# Nanobody mutations against a bacterial dienelactone hydrolase

Target, dienelactone hydrolase: MAKVPDSQVLADLDHVASWASRNGGDAHRLMITGFCWGGRITWLYAAHNPQLKAAVAWYGKLVGDTSLNSPKHPVDIATDLNAPVLGLYGGQDTSIPQESVETMRQALRAANAKAEIVVYPDAGHAFNADYRPGYHEASAKDGWQRMLEWFAQYGGKKANHSALRCLFGPTRPESV

Starting nanobody (VHH): EVQLVESGGGLVQAGGSLRLSCVASGITISGKTMAWYRQPPGNERDWVATIIRDNTYYADSVKGRFTVSRDNAKNTLYLQMNSLEPEDTATYYCWDNNRKIWGQGTLVTVSS

Co-folded model of the target and the binder:
Amino acid sequence: MAKVPDSQVLADLDHVASWASRNGGDAHRLMITGFCWGGRITWLYAAHNPQLKAAVAWYGKLVGDTSLNSPKHPVDIATDLNAPVLGLYGGQDTSIPQESVETMRQALRAANAKAEIVVYPDAGHAFNADYRPGYHEASAKDGWQRMLEWFAQYGGKKANHSALRCLFGPTRPESV
Amino acid sequence: EVQLVESGGGLVQAGGSLRLSCVASGITISGKTMAWYRQPPGNERDWVATIIRDNTYYADSVKGRFTVSRDNAKNTLYLQMNSLEPEDTATYYCWDNNRKIWGQGTLVTVSS
């Protein structure tokens, strides 16, 4: 799981953003979303790239012990966010317990960060993954609508050409 | 083998103070995410406080009255509880977030 340093993942994402701009994306209107492992990376990328305009993080890990590959977690970078972040979390999520969500909320408030966390009381982990047992249709639909509204609100005044809006699907890691 | 052993519980009058200790063995707690939870009689376990590296976080019900800290040299997590109220009566548990390990608990009873 954590075989790759976070710094390498973030650098790879910078390369993906460059690729997107060469393929029709607007490099000045970069937005990001991600799920599970990608949700955690979404928070970290929002602190990494000052060009980012908006982010939506789906059920990404917020708190954990540090390691050489993961020297910071989202709770540690609340003061560093460069863009508004919407976090979408399940109230029944045992992988990301509610106290870690509340801990993150306290960190975000202390940092006066432009971020919002929505908790779906009936949803578990991976509630937007319709191929997994944790899928929860009502929460997934509401979360998707909120994500689109967030991107419309903060993604700027021009049509967004960036492909990064959907780059972090849940397809990469074997979570848990 | 990793163990967390709580101590310092007991009977205390409302308005009083108590300091709980959680001694860890088999693991070094320096820099680790550690927490305190409590289970009131007949109720589910509630989060109390968390320490993450150098930052502390508290449930609203204890904010301003309780302080979590650690002594790395003694490998011990502390919970200082001030201005105790009868609703603070519970068994208090130490928690290692990464290893998902609970201590055995220490009972705190706050009399009116």

The site on the target includes the V63–T66 and T94–P97 loops, along with helical residues V75, D76 and several between Q98 and R109. It mixes small hydrophobic side chains with acidic ones such as D65, D76 and E99. Numbering is sequential along each chain and follows no antibody scheme. All structures and binding outcomes here are computed, not measured.

## Y57N

If the starting binder is given Y57N, it is predicted to bind the target far worse. In CDR2, Y57 lies against the target's helical T103, Q106 and A107. With asparagine, no reliable complex is predicted, perhaps because a short amide cannot cover the surface that the ring does.

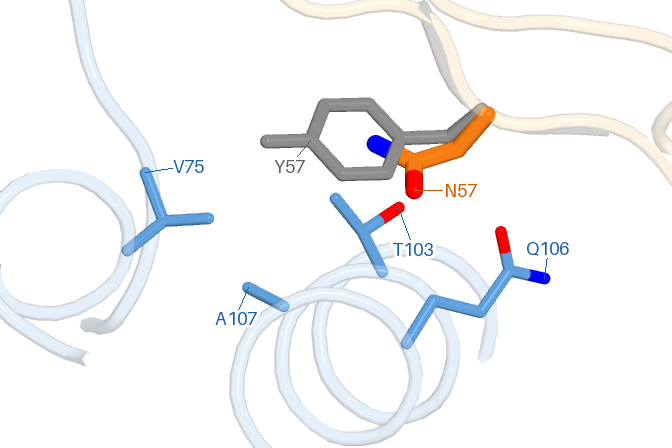
Y57N laid onto the earlier pose, with the old side chain gray, the new one orange, and target V75, T103, Q106 and A107 blue. Here and below, any dashes link polar atoms that lie close in one sampled model; the description keeps to bonds found in a majority of the models.

## Y58M

Relative to the running best, still the starting design, Y58M is predicted to weaken the association. CDR2 residue Y58 hydrogen-bonds to target Q106 through its backbone. Methionine could do the same, so this contact does not explain why the variant cannot be placed with confidence.

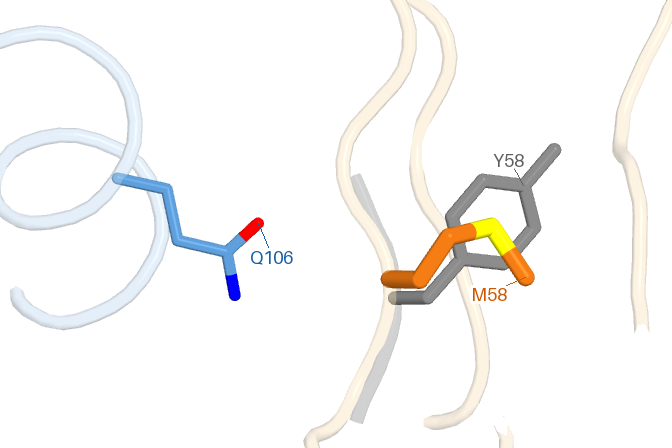
Y58M beside target Q106.

## I52V+Y58D

The I52V+Y58D variant is predicted to bind more strongly, and it becomes the running best. In CDR2, the smaller V52 stays against target V63 but loses isoleucine's packing with V75, while D58 keeps the backbone bond to Q106.

Elsewhere, binder N97 gains a hydrogen bond to target E99, and binder T33 loses one to D65. Two like-charge pairings also disappear: binder K63 with target R109, and binder D96 with target D65. Reduced repulsion may help, but neither mutation can be credited alone.

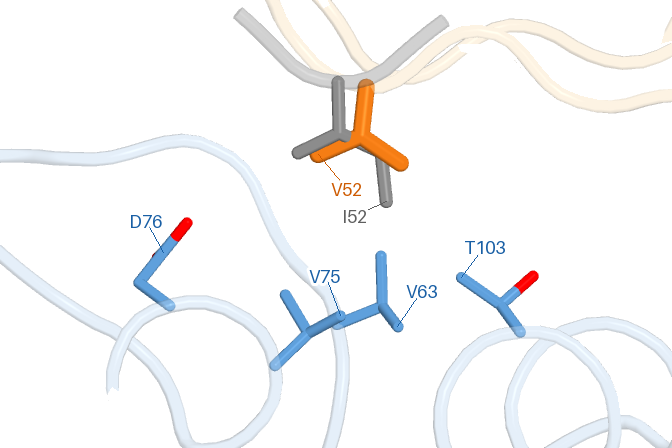
I52V among target V63, V75, D76 and T103.

## V52L

When introduced into this binder, V52L is expected to impair binding severely. Valine rests against target V63, whereas leucine yields no dependable pose. Isoleucine fits here in the starting design and is the same size as leucine, so the problem may be shape: valine and isoleucine both branch next to the backbone, and leucine branches farther out.

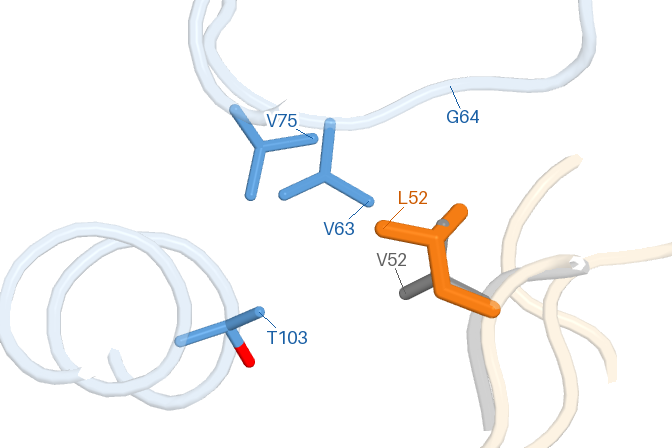
V52L with target V63, G64, V75 and T103.

## N98Y

Against the target, the N98Y variant is predicted to perform far worse than the running best. N98 in CDR3 touches target D65, and with tyrosine the binding mode becomes uncertain. A bulky ring may fit poorly beside this acidic loop residue.

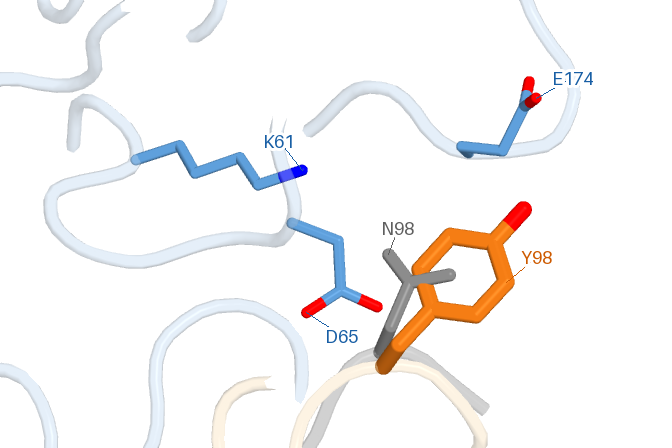
N98Y with target K61, D65 and E174.

## N97H

Given N97H, the binder is expected to bind the target far better. In CDR3, N97 hydrogen-bonds to target E99 and S100. Histidine gives up the S100 bond but keeps one to E99, adds one to the V63 backbone and packs against P97 and E99. Its ring appears to bridge two parts of the site, offering both polar atoms and a flat surface.

Binder K32 also forms a salt bridge with target D65, and framework W47 reaches Q106. Binder Y37 shifts its hydrogen bond to the E99 backbone, and T33 loses its backbone bond to D65. N97H joins I52V+Y58D in the running best.

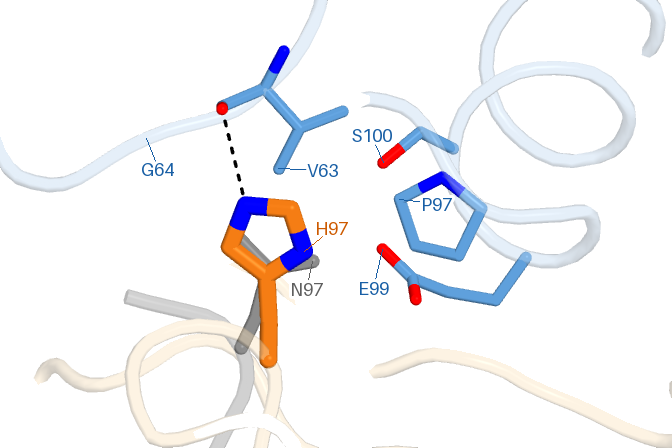
N97H with target V63, G64, P97, E99 and S100.

## K32L

Relative to the running best, K32L weakens the modelled association. In CDR1, leucine still touches target D65 but cannot form lysine's salt bridge. Binder T33 regains its backbone bond to D65, and H97 and N98 add packing, but these gains apparently do not replace the charge pair.

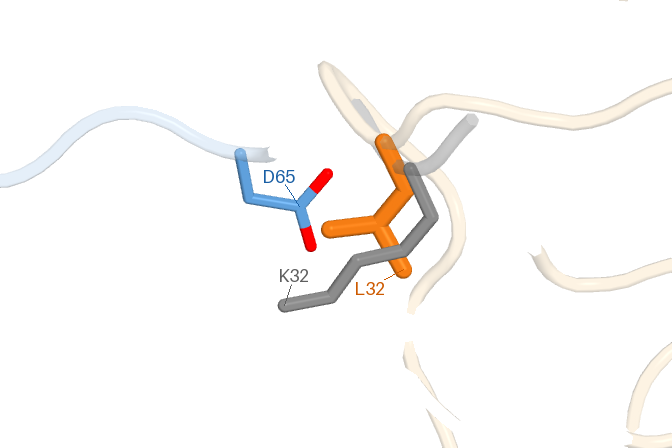
K32L beside target D65.

## R53Y

The R53Y variant is predicted to bind much less strongly. R53 in CDR2 hydrogen-bonds to the target's G64 backbone, lies along T66 and forms a salt bridge with D76. Tyrosine gives no convincing complex, plausibly because it lacks arginine's charge and flexible reach.

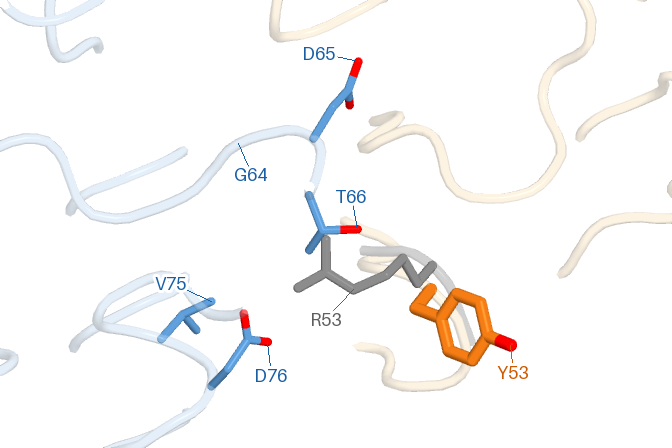
R53Y with target G64, T66 and D76.

## R53L

In this binder, R53L is predicted to impair binding greatly. Leucine's side chain can supply neither the hydrogen bond to target G64 nor the salt bridge to D76, and no reliable pose emerges. Hydrophobic bulk seems a poor substitute for these polar contacts.

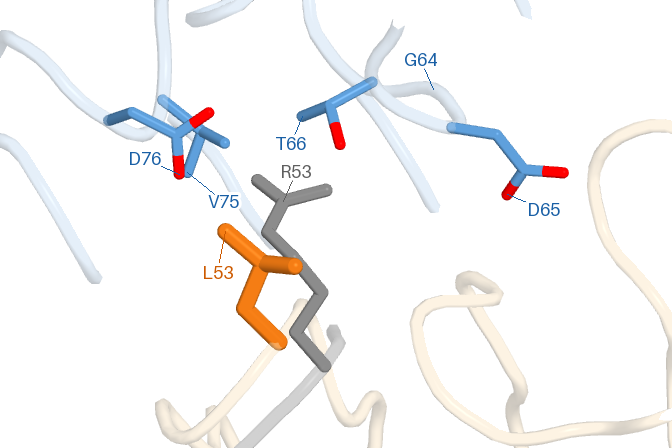
R53L with target G64, T66 and D76.

## R53K+H97V

Against the target, R53K+H97V is expected to perform far worse than the running best. K53 stays against target T66 but, despite its positive charge, loses the links to G64 and D76. V97 retains only packing with target E99. The binder's K32 salt bridge and N98 hydrogen bond to D65 also go, as does W95's contact with P97. Both mutated positions lose polar contacts, so the blame cannot be assigned to either alone.

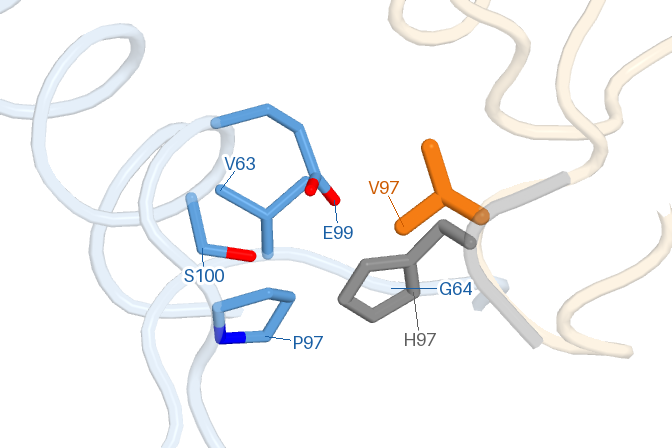
H97V with target V63, P97 and E99.

## K100R

If the binder is given K100R, it is predicted to bind worse. In CDR3, arginine keeps lysine's contact with target P97 and adds hydrogen bonds to the T94 and S95 backbones, while binder W95 loses its packing against P97. That loss may outweigh the new bonds, though the contacts do not settle the cause.

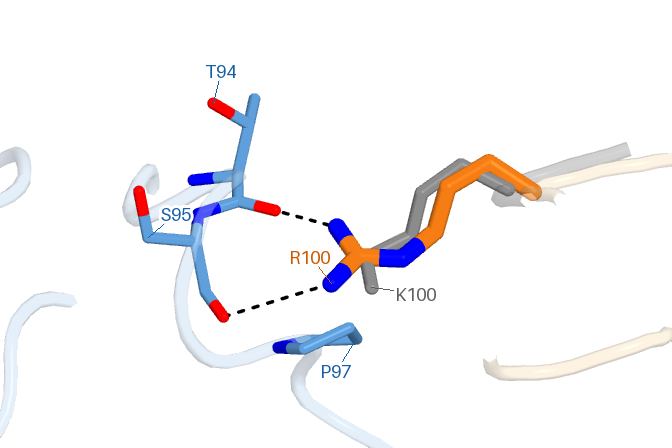
K100R with target T94, S95 and P97.

## V52I+Y57N

Relative to the running best, V52I+Y57N sharply weakens the predicted association. V52 now only grazes target V63, V75 and T103, whereas Y57 sits against V75, T103, Q106 and A107. The variant has no trustworthy pose. Y57N is the likelier cause, since it is also damaging alone in the starting design, which has I52.

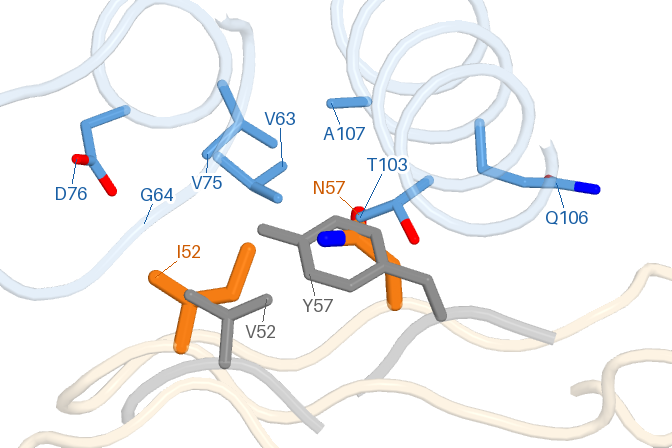
V52I and Y57N with target V63, V75, T103, Q106 and A107.

## K32Y+Y57Q

The K32Y+Y57Q variant is computed to bind far less strongly. It removes both the charge that pairs with target D65 and the ring that covers V75 and the T103–A107 stretch. Its placement on the target is uncertain, and either loss could contribute.

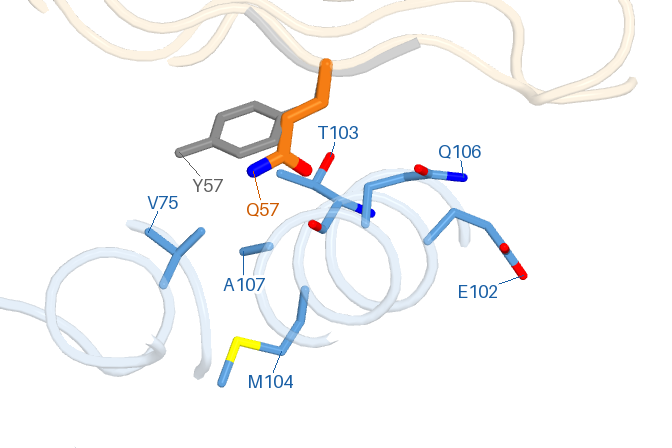
Y57Q laid onto the earlier pose, with target V75, T103, Q106 and A107.

## D58Y+H97D

When introduced together, D58Y+H97D are expected to impair binding severely. Y58 keeps the backbone bond to target Q106, but D97 loses histidine's contacts and only brushes V63. Binder T33 and Y37 rearrange their contacts, and K32 loses its salt bridge. Repulsion between D97 and target E99 is a plausible cause, although the two mutations are not separated here.

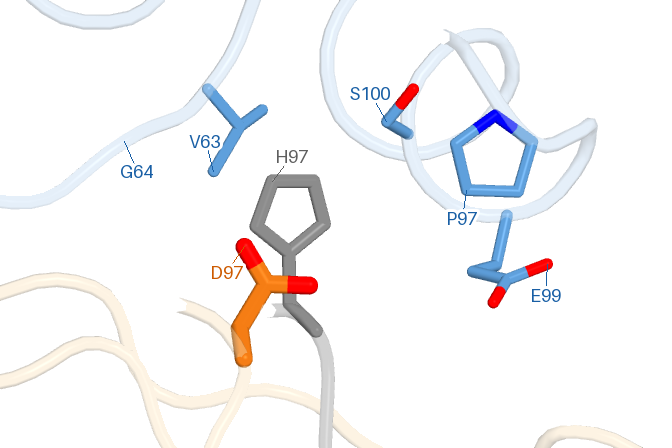
H97D with target V63, P97 and E99.

## R53G

Against the target, R53G is predicted to perform far worse than the running best. Glycine makes no lasting contact, leaving target G64, T66 and D76 without their arginine partner. The binder's K32 salt bridge and W95 packing against P97 also disappear, despite small gains elsewhere. R53 may therefore help position the wider interface.

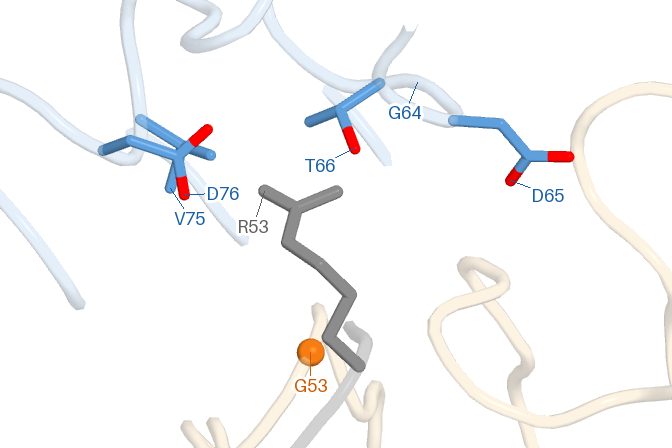
R53G with target G64, T66 and D76.

## R53A+Y57E

With R53A+Y57E, the binder is expected to bind far worse. Alanine cannot pair with target D76, and glutamate puts a negative charge where tyrosine covers uncharged residues. No credible complex is predicted, consistent with the single mutations at both positions.

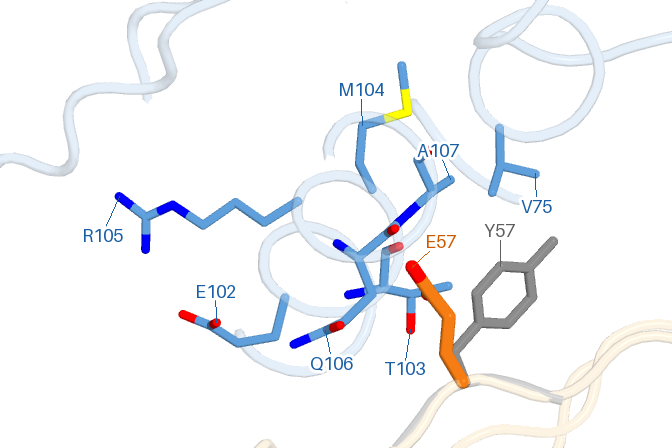
Y57E laid onto the earlier pose, with target V75, T103, Q106 and A107.

## R53I+Y57W

Relative to the running best, R53I+Y57W greatly weakens the computed association. Isoleucine cannot make arginine's polar contacts with target G64 and D76, while tryptophan enlarges the ring facing the target helix. The pose is unresolved. Losing R53 could be enough to explain this, so the variant says little about tryptophan alone.

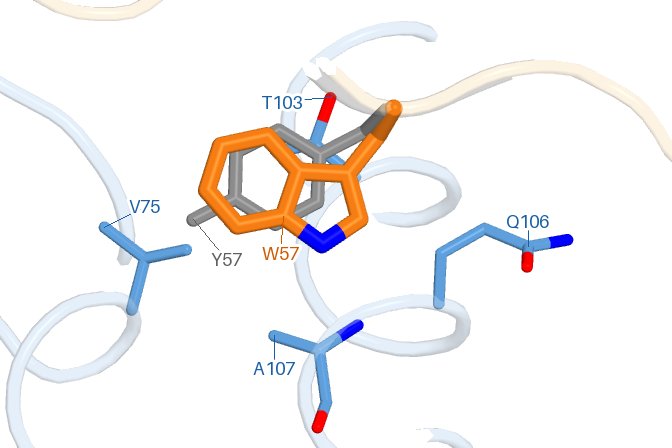
Y57W laid onto the earlier pose, with target V75, T103, Q106 and A107.

## I52V+Y58D+N97H

The best design overall carries I52V+Y58D+N97H. It is predicted to bind far better than the start, with a confidently modelled interface.

Final sequence: EVQLVESGGGLVQAGGSLRLSCVASGITISGKTMAWYRQPPGNERDWVATIVRDNTYDADSVKGRFTVSRDNAKNTLYLQMNSLEPEDTATYYCWDHNRKIWGQGTLVTVSS

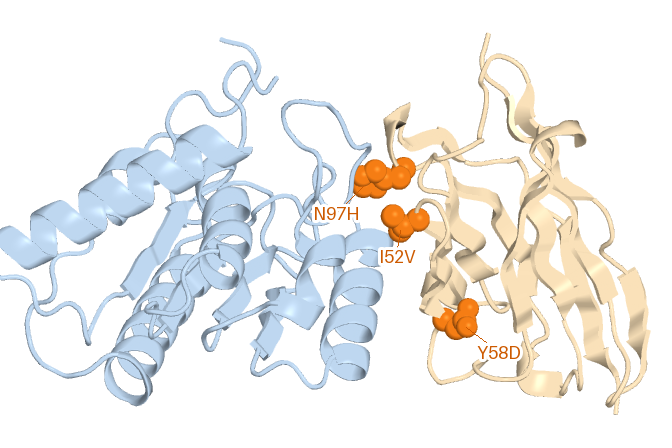
The final complex, with the target pale blue, the binder pale orange, and the side chains from I52V, Y58D and N97H as orange spheres.

## What this target wants

The predictions favor an interface built on binder R53, Y57 and H97. Arginine at 53 links the target's G64 backbone to D76, and tyrosine at 57 covers V75 and the T103–A107 stretch. Histidine at 97, the only improvement traced to a single mutation, joins the V63 backbone to P97 and E99.

In support, the models favor a positive K32 and a small polar N98 beside target D65, and V52 together with D58. Binder Y37, W47 and W95 pack around target E99, and binder D60 pairs with target R109.

The predictions argue against replacing R53, Y57 or H97, and against leucine at 32 or 52, methionine at 58 and tyrosine at 98. They also favor lysine over arginine at 100, where extra hydrogen bonds come with lost packing and weaker predicted binding.